# Fitting a minibinder to a strand of a bacterial thioesterase

Target, a thioesterase from Bacteroidota: MKNAFRHDIRVRYEETDAMGMVYYGNYARYLEVVRAEMIRAEGLSYVLMEEQGVLMPVLRMNVTYRGIAVYDDLIQAKSVVLGGIGKTITYKTELFVKDRLINESEVELIFLDRARRRPVACPAVFVTALEKFCVF

Starting minibinder, 82 residues: GPEVEVSLTPEEEEEDGEKKEKVTLEIKIRKPGARVTIRITITKRTSDDDPPVFTITVEFYNEGDDYSLLPFFFYFFLLFFN

A model of the two together, with the target as the first chain:
Amino acid sequence: MKNAFRHDIRVRYEETDAMGMVYYGNYARYLEVVRAEMIRAEGLSYVLMEEQGVLMPVLRMNVTYRGIAVYDDLIQAKSVVLGGIGKTITYKTELFVKDRLINESEVELIFLDRARRRPVACPAVFVTALEKFCVF
Amino acid sequence: GPEVEVSLTPEEEEEDGEKKEKVTLEIKIRKPGARVTIRITITKRTSDDDPPVFTITVEFYNEGDDYSLLPFFFYFFLLFFN
């Protein structure tokens, strides 16, 4: 993926079952880490967005599990934004271990006004920060 | 109180050495001011030459622009997969 944000995640013991394999549910948590680090790399954070009264809950998630990760593996994530950023944002993320694709996903989030609980556009400062990762 | 409907629909397809098994869980919540569908789909693809591949899709559908129930969707997802 050209323009991809890259982030590494070391698998911790607590993330694995008795056989040393990452629980399927923890991949969603890794995807959240990658999203959070993408905006942090641009000098922002989702905490700052929430302080502006905008929530960003997941609206849709599609995760394909192609392989496993074990304790102490280094998961190499690559993530882009699919299309533009408006009232929603869609992340596409691929997870690799030793160049083997183990997981791929699309996660769509919606921006909500906290007080009104209705859709709003992504605040402009965040759109500007994330545009470099957009692919069309 | 709110009306809640739950449905579970299994599906299976097999073609050219590839088997696709799919289970869809729908939860429909209907109350004044809100109609919400939560759809969870688990798909298993098996072929003669490759290990099984699993896909999980979780979707929130909301009628209108009032997304008051969406934060609770996040709780359901966390409880279900953790």
């Amino acid at each position: 993926m050209k323009n991809a944000f890259r982030h590494d995640i070391r698998v911790r013991y607590e993330e694995t079952d008795a056989m040393g394999m990452v629980y399927y549910g923890n991949y969603a948590r890794y995807l959240e880490v990658v999203r959070a680090e993408m905006i942090r790399a641009e000098g922002l954070s989702y905490v700052l967005m929430e302080e502006q009264g905008v929530l960003m809950p997941v609206l849709r998630m599609n995760v394909t599990y192609r392989g496993i990760a074990v304790y102490d593996d280094l998961i190499q994530a690559k993530s882009v934004v699919l299309g533009g950023i408006g009232k929603t944002i869609t992340y596409k993320t691929e997870l690799f271990v030793k160049d083997r694709l183990i997981n791929e996903s699309e996660v769509e989030l919606i921006f909500l006004d906290r007080a009104r609980r209705r859709p709003v556009a992504c605040p402009a400062v965040f759109v500007t920060a994330l545009e470099k990762f957009c692919v069309f | 109180g709110p009306e809640v409907e739950v449905s579970l629909t299994p599906e299976e397809e097999e073609e050219d050495g590839e088997k696709k098994e799919k289970v869809t869980l729908e939860i429909k919540i209907r109350k004044p001011g809100a109609r919400v569908t939560i759809r969870i789909t688990i798909t298993k693809r098996t072929s003669d030459d490759d290990p099984p591949v699993f896909t999980i899709t979780v979707e929130f559908y909301n009628e209108g622009d009032d997304y008051s129930l969406l934060p609770f969707f996040f709780y359901f997802f966390l409880l279900f997969f953790n």

The site centred on the target strand from Leu59 to Tyr65, with a helical region around Tyr24 nearby and a patch formed by Ile110, Leu112 and Arg117 to Pro119. The binder's fourth strand paired with that strand through the backbones of Phe54, Ile56, Val58 and Phe60. The following binder loop set Tyr67 on the patch, and the binder's helix lay against target Pro57 and Met61.

All structures and binding effects here were predicted by computation, and none was measured. Each mutant was made from the running best, initially the starting design.

## Mutant 1: F54V and D65Q

Carrying F54V and D65Q, the binder was predicted to bind less well than the running best. Valine kept binder Phe54's backbone hydrogen bond and packing with target Tyr65, and also reached Tyr24. Glutamine gave up binder Asp65's packing on target Pro119 and removed a negative charge near two target arginines. Either the lost ring or the altered loop could have outweighed the contacts gained elsewhere.

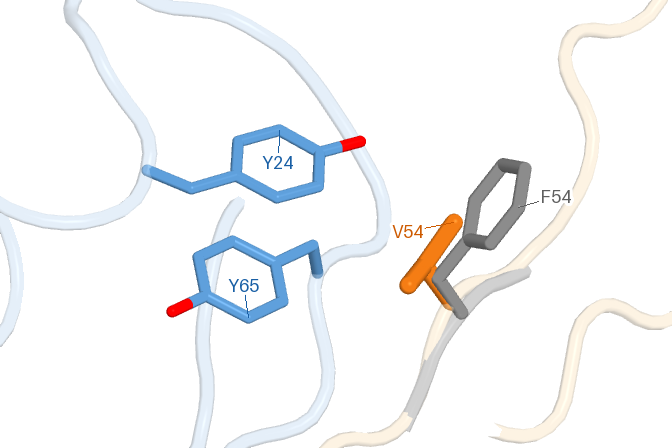
F54V is shown beside target Tyr24 and Tyr65, with the old side chain gray, the new one orange and target residues blue. Throughout, dashed lines are the polar contacts of just the one model drawn; a bond that most other predictions lack is treated as absent in the text.

## Mutant 2: F54Y, V58I and Y67L

Given F54Y, V58I and Y67L, the binder was expected to bind far worse. Binder Tyr67 had covered target Ile110, Leu112 and Pro119 and made a backbone hydrogen bond to Arg117. Leucine lost Ile110 and that bond, suggesting that the patch suited a broad ring. The strand pairing survived, but binder Tyr54 did not pack against target Tyr65, so the damage may have been shared.

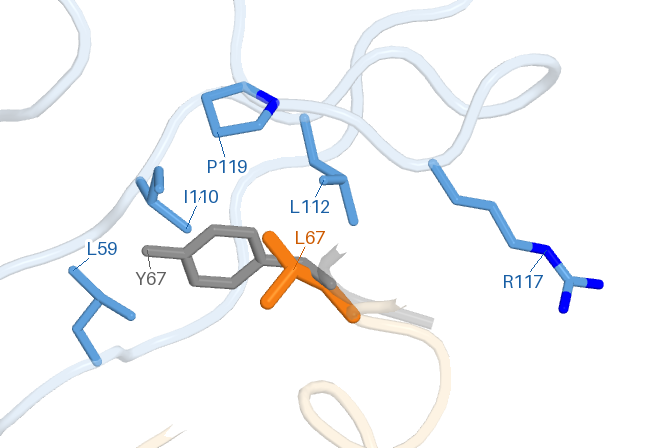
Y67L is shown with target Ile110, Leu112, Arg117 and Pro119.

## Mutant 3: F77L and F81Y

F77L with F81Y against the running best was a tie in predicted binding. In the binder's helix, Leu77 only grazed target Met61, where phenylalanine had packed, while Tyr81 settled onto target Gly25 and Met61. One contact may have compensated for the other.

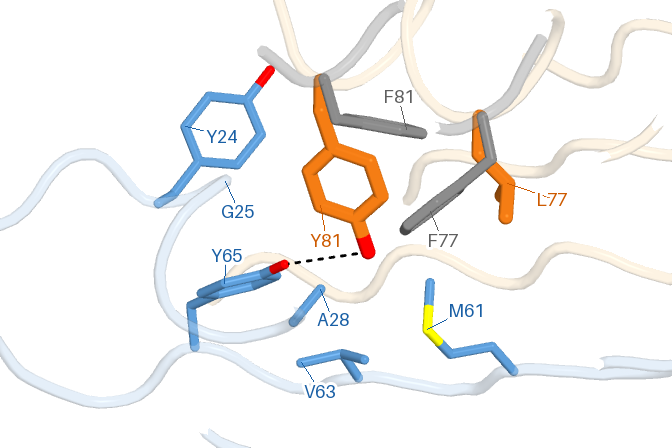
F81Y and F77L are shown near target Tyr24, Gly25, Ala28 and Met61.

## Mutant 4: I56T and V58Y

Swapped into the running best, I56T and V58Y left modelled binding about the same. Both strand positions kept their backbone pairing. Threonine added a hydrogen bond to target Tyr65, and tyrosine reached target Val58 and Leu59. The cost of burying polar groups may have offset those gains, and the starting design stayed in place.

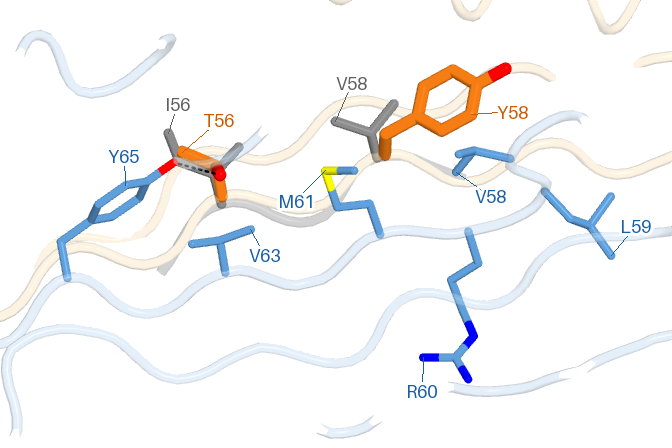
I56T and V58Y are shown along target Val58, Leu59, Met61, Val63 and Tyr65.

## Mutant 5: V58I and F74N

According to the prediction, V58I and F74N made the binder better at holding the target. Binder Phe74, in the helix, had made no lasting contact, whereas asparagine lay against target Pro57 and Val58 and hydrogen-bonded to the latter's backbone. Binder Ile58 simply kept the pairing with target Met61. A small amide satisfying exposed backbone seemed the likelier explanation, though neither change was tested alone. Both were carried forward.

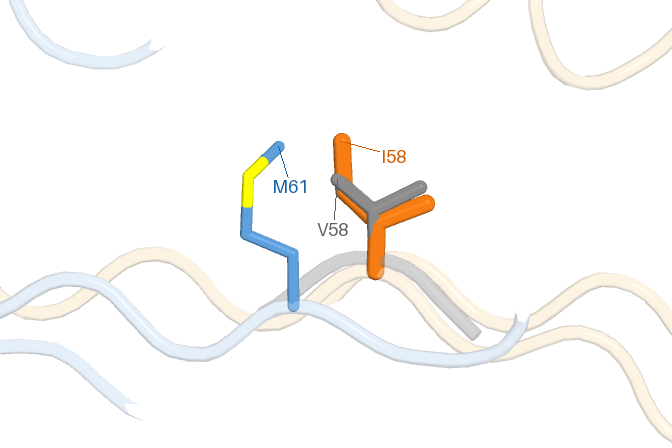
V58I is shown opposite target Met61.

## Mutant 6: T46I, D48S and L70F

With T46I, D48S and L70F, the binder was impaired in predicted binding. Binder positions 46, in the third strand, and 48, in the next loop, had no stable hold on the target before or after. In the helix, Phe70 met target Pro57 and Leu59 just as leucine had. Binder Asp65 slipped off target Pro119, but the contacts otherwise explained little.

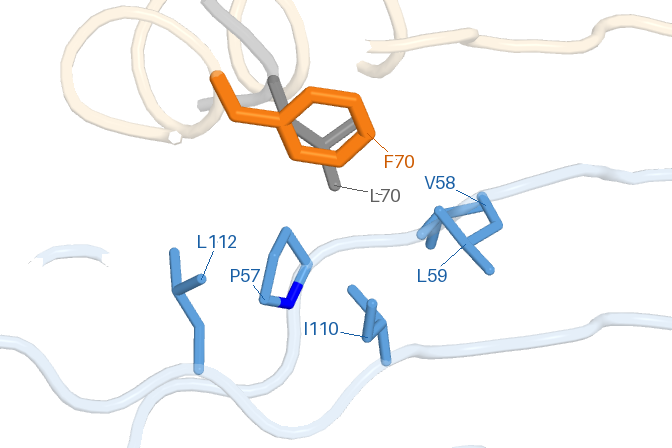
L70F is shown with target Pro57, Leu59, Ile110 and Leu112.

## Mutant 7: L70V and N82Q

Given L70V and N82Q, the binder was expected to bind much as before. The shorter Val70 kept target Pro57 but lost Leu59, which binder Phe73 picked up, perhaps making good the loss. At the binder's C terminus, glutamine, like asparagine, only brushed the target around Gly25.

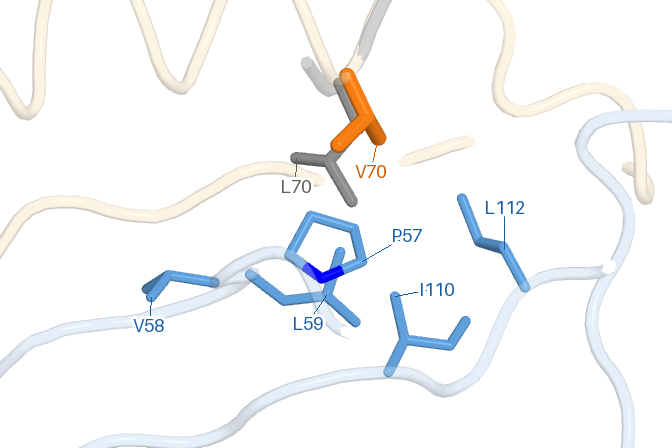
L70V is shown beside target Pro57, Val58 and Leu59.

## Mutant 8: S7A and S68T

S7A with S68T came out level with the running best in computed binding. Binder position 7, in the first strand, made no persistent target contact, and loop position 68 only skimmed target Arg117 with either side chain. These conservative changes left the interface essentially as it was.

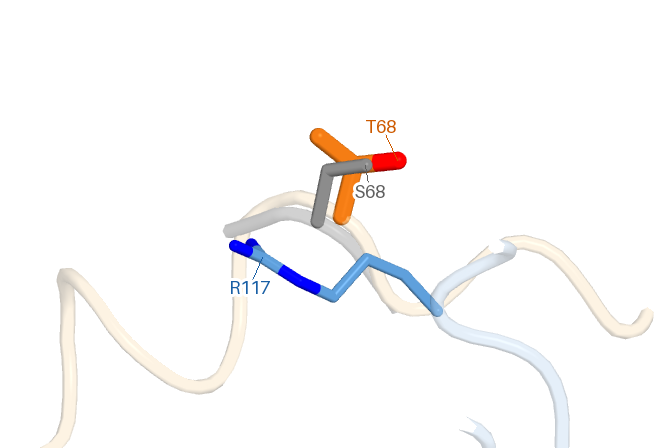
S68T is shown next to target Arg117.

## Mutant 9: L78F and F81M

Introduced into the running best, L78F and F81M did not appreciably alter predicted binding. Binder Phe78 gave the helix new packing on target Val58 and Met61, while position 81 stayed in glancing contact with target Gly25. Binder Asp66 gained a salt bridge to target Arg117, but binder Asp65 and Pro71 lost their packing on target Pro119 and Arg117, respectively. Gains and losses may have cancelled.

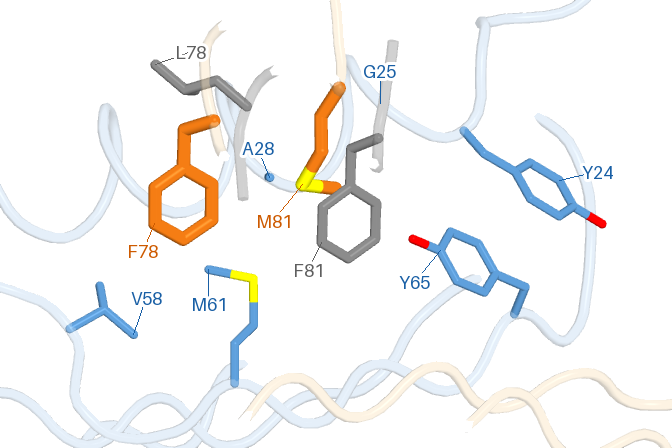
F81M and L78F are shown with target Gly25, Val58 and Met61.

## Mutant 10: F77V and L79S

In the prediction, F77V and L79S made the binder no better or worse at holding the target. Binder Phe77 had already left target Met61 in mutant 5, and neither helix position engaged the target steadily before or after these changes. There was probably little to lose by shrinking them.

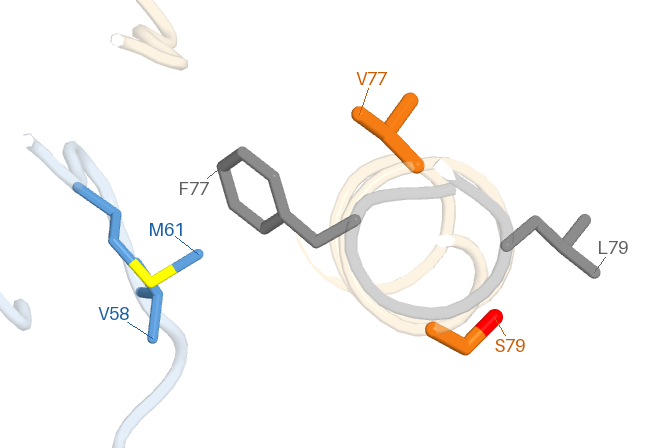
F77V and L79S are shown with target Val58 and Met61.

## Mutant 11: V53L and D65E

Carrying V53L and D65E, the binder fell behind the running best in modelled binding. On the fourth strand, leucine rested against target Arg66 as valine had. Glutamate kept binder Asp65's salt bridge to target Arg118 but shifted its packing from Pro119 to that arginine. At target Arg117, binder Asp66 gained a salt bridge and binder Pro71 lost contact. These exchanges did not point to a clear cause.

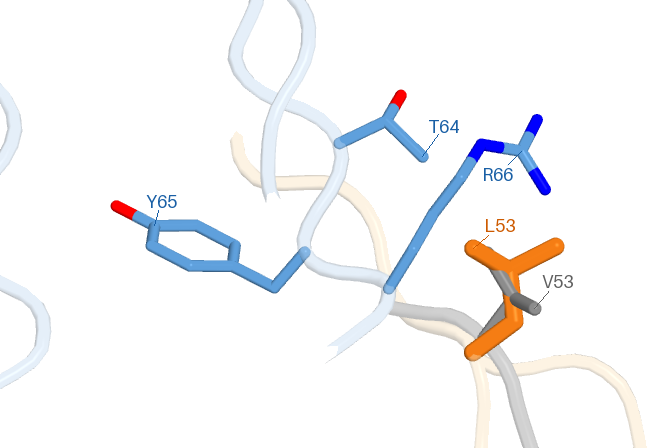
V53L is shown beside target Thr64, Tyr65 and Arg66.

## Mutant 12: T57Y and E59D

Given T57Y and E59D, the binder was predicted to bind about as well as before. On the pairing strand, tyrosine replaced binder Thr57's hydrogen bond to target Asn62 with packing, while aspartate stayed against target Arg60 and added a salt bridge. Trading one polar interaction for another may have been an even exchange. Mutant 5 remained the running best.

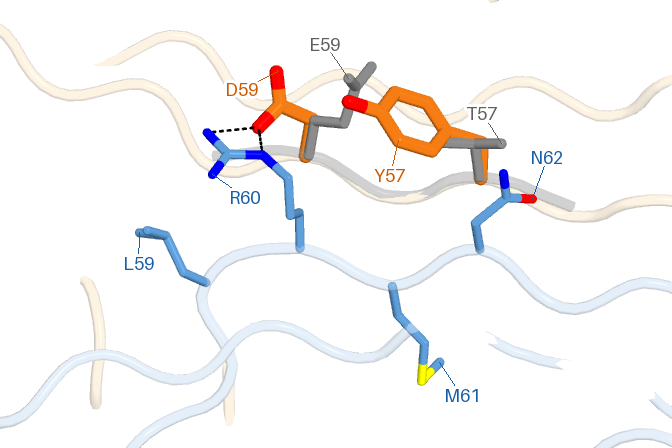
T57Y and E59D are shown across from target Arg60 and Asn62.

## Mutant 13: I58L, D65E and F77M

When I58L, D65E and F77M were set against the running best, the predicted advantage went to the mutant. Binder Met77 reached target Val58, where phenylalanine had found no steady partner. Binder Leu58 kept the backbone bond to target Met61, and Glu65 kept the salt bridge to target Arg118 while leaving Pro119.

Binder Pro71 came off target Arg117, but binder Ile56 and Phe80 engaged target Tyr24, and binder Phe73 met target Leu59. Flexible methionine and differently branched leucine may have let helix and strand settle together. No change was isolated, and D65E had also appeared in the unsuccessful mutant 11. All three were carried forward.

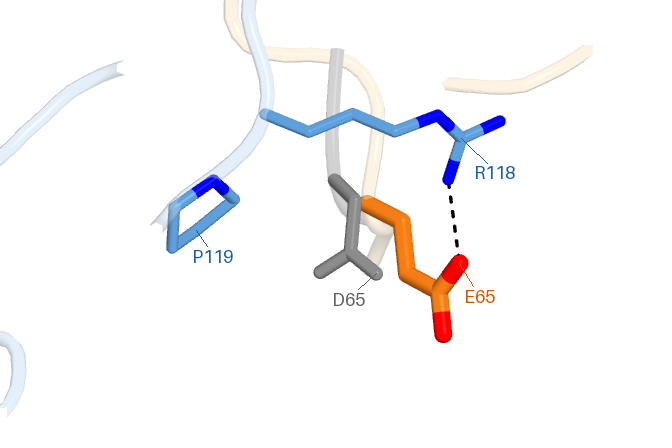
D65E is shown with target Arg118 and Pro119.

## Mutant 14: V53I and F81M

Swapped into the new running best, V53I and F81M impaired predicted binding. Binder position 53 was marginal to the interface with either side chain. Binder Phe81, however, now lay against target Tyr24, Gly25, Ala28 and Met61, and methionine replaced that packing with a backbone hydrogen bond to Gly25. The new contacts of binder Ile56, Phe73 and Phe80 went too. F81M had probably been tolerated in mutant 9 because the ring was not yet seated.

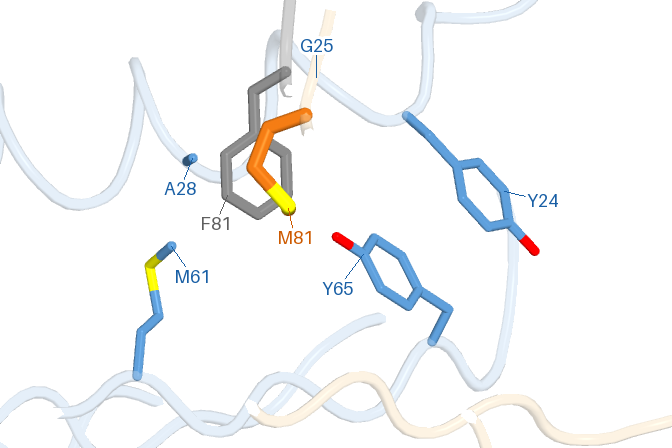
F81M is shown among target Tyr24, Gly25, Ala28 and Met61.

## Mutant 15: F54I, E59D and E65D

According to the prediction, F54I, E59D and E65D made the binder worse at holding the target. Binder Ile54 kept target Tyr65 and added Tyr24. Of the shortened acids, Asp59 scarcely reached target Arg60, and Asp65 exchanged the salt bridge to target Arg118 for packing on Pro119. Both aspartates had formed salt bridges in earlier designs, so length alone was an unlikely explanation, and the lost ring may have contributed.

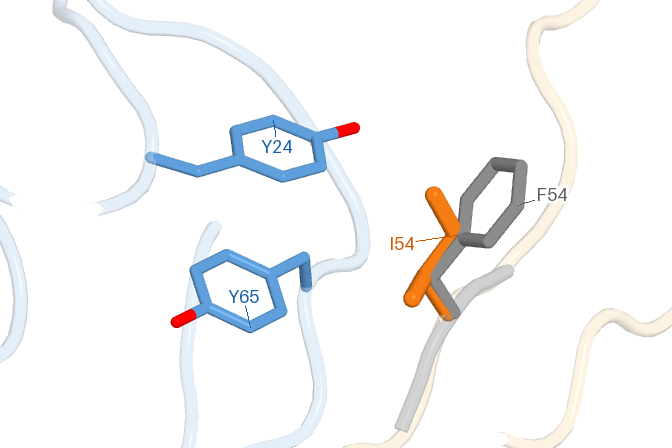
F54I is shown with target Tyr24 and Tyr65.

## Mutant 16: R30I, F54I and L58I

Carrying R30I, F54I and L58I, the binder was greatly impaired in predicted binding. Binder position 30, in the second strand, had no settled target contact either way. Ile54 again touched target Tyr24 and Tyr65, and Ile58 kept its backbone pairing. Yet binder Ile56 lost target Tyr24, and binder Leu70 and Phe73 lost target Leu59. The β-branched replacements may have disturbed neighbouring packing in this background, although an effect of R30I on the fold could not be excluded.

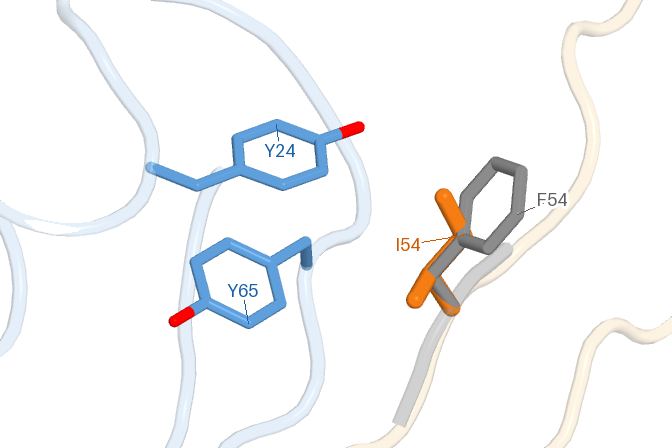
F54I is shown next to target Tyr24 and Tyr65.

## The final design

The overall best was mutant 13, which differed from the start by V58L, D65E, F74N and F77M. It was predicted to bind far better than the starting design, and its interface was modelled with confidence.

Final sequence: GPEVEVSLTPEEEEEDGEKKEKVTLEIKIRKPGARVTIRITITKRTSDDDPPVFTITLEFYNEGEDYSLLPFFNYFMLLFFN

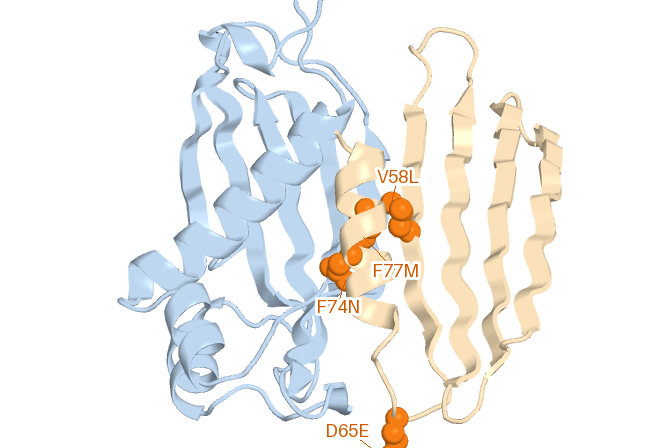
The whole final complex is shown with the target pale blue, the binder pale orange and the side chains that differ from the start as orange spheres.

## What this target wants from a binder

The predictions favored a binder strand paired with target Leu59 to Tyr65 through binder positions 54, 56, 58 and 60. These were hydrophobic in the best design, with polar side chains between them meeting target Thr64, Asn62 and Arg60. Phenylalanine was the safest choice at binder position 54, since every mutant replacing it fared worse, though always with other changes present. In the binder's loop, the favored arrangement was Tyr67 on the hydrophobic patch and an acid at 65 near target Arg118.

Along the binder's helix, the predictions favored an aliphatic residue at 70, Phe73 against target Leu59, a small amide at 74 to bond with the backbone of target Val58, and methionine at 77. Once seated against the target's helical region, binder Phe81 appeared worth keeping.

The changes to avoid, on this computed evidence, were replacing the rings at binder positions 54, 67 and a seated 81 with non-aromatic side chains. Adding aromatic bulk at binder positions 57, 58, 70 or 78 brought no predicted gain in the combinations tried, even where it made new contacts.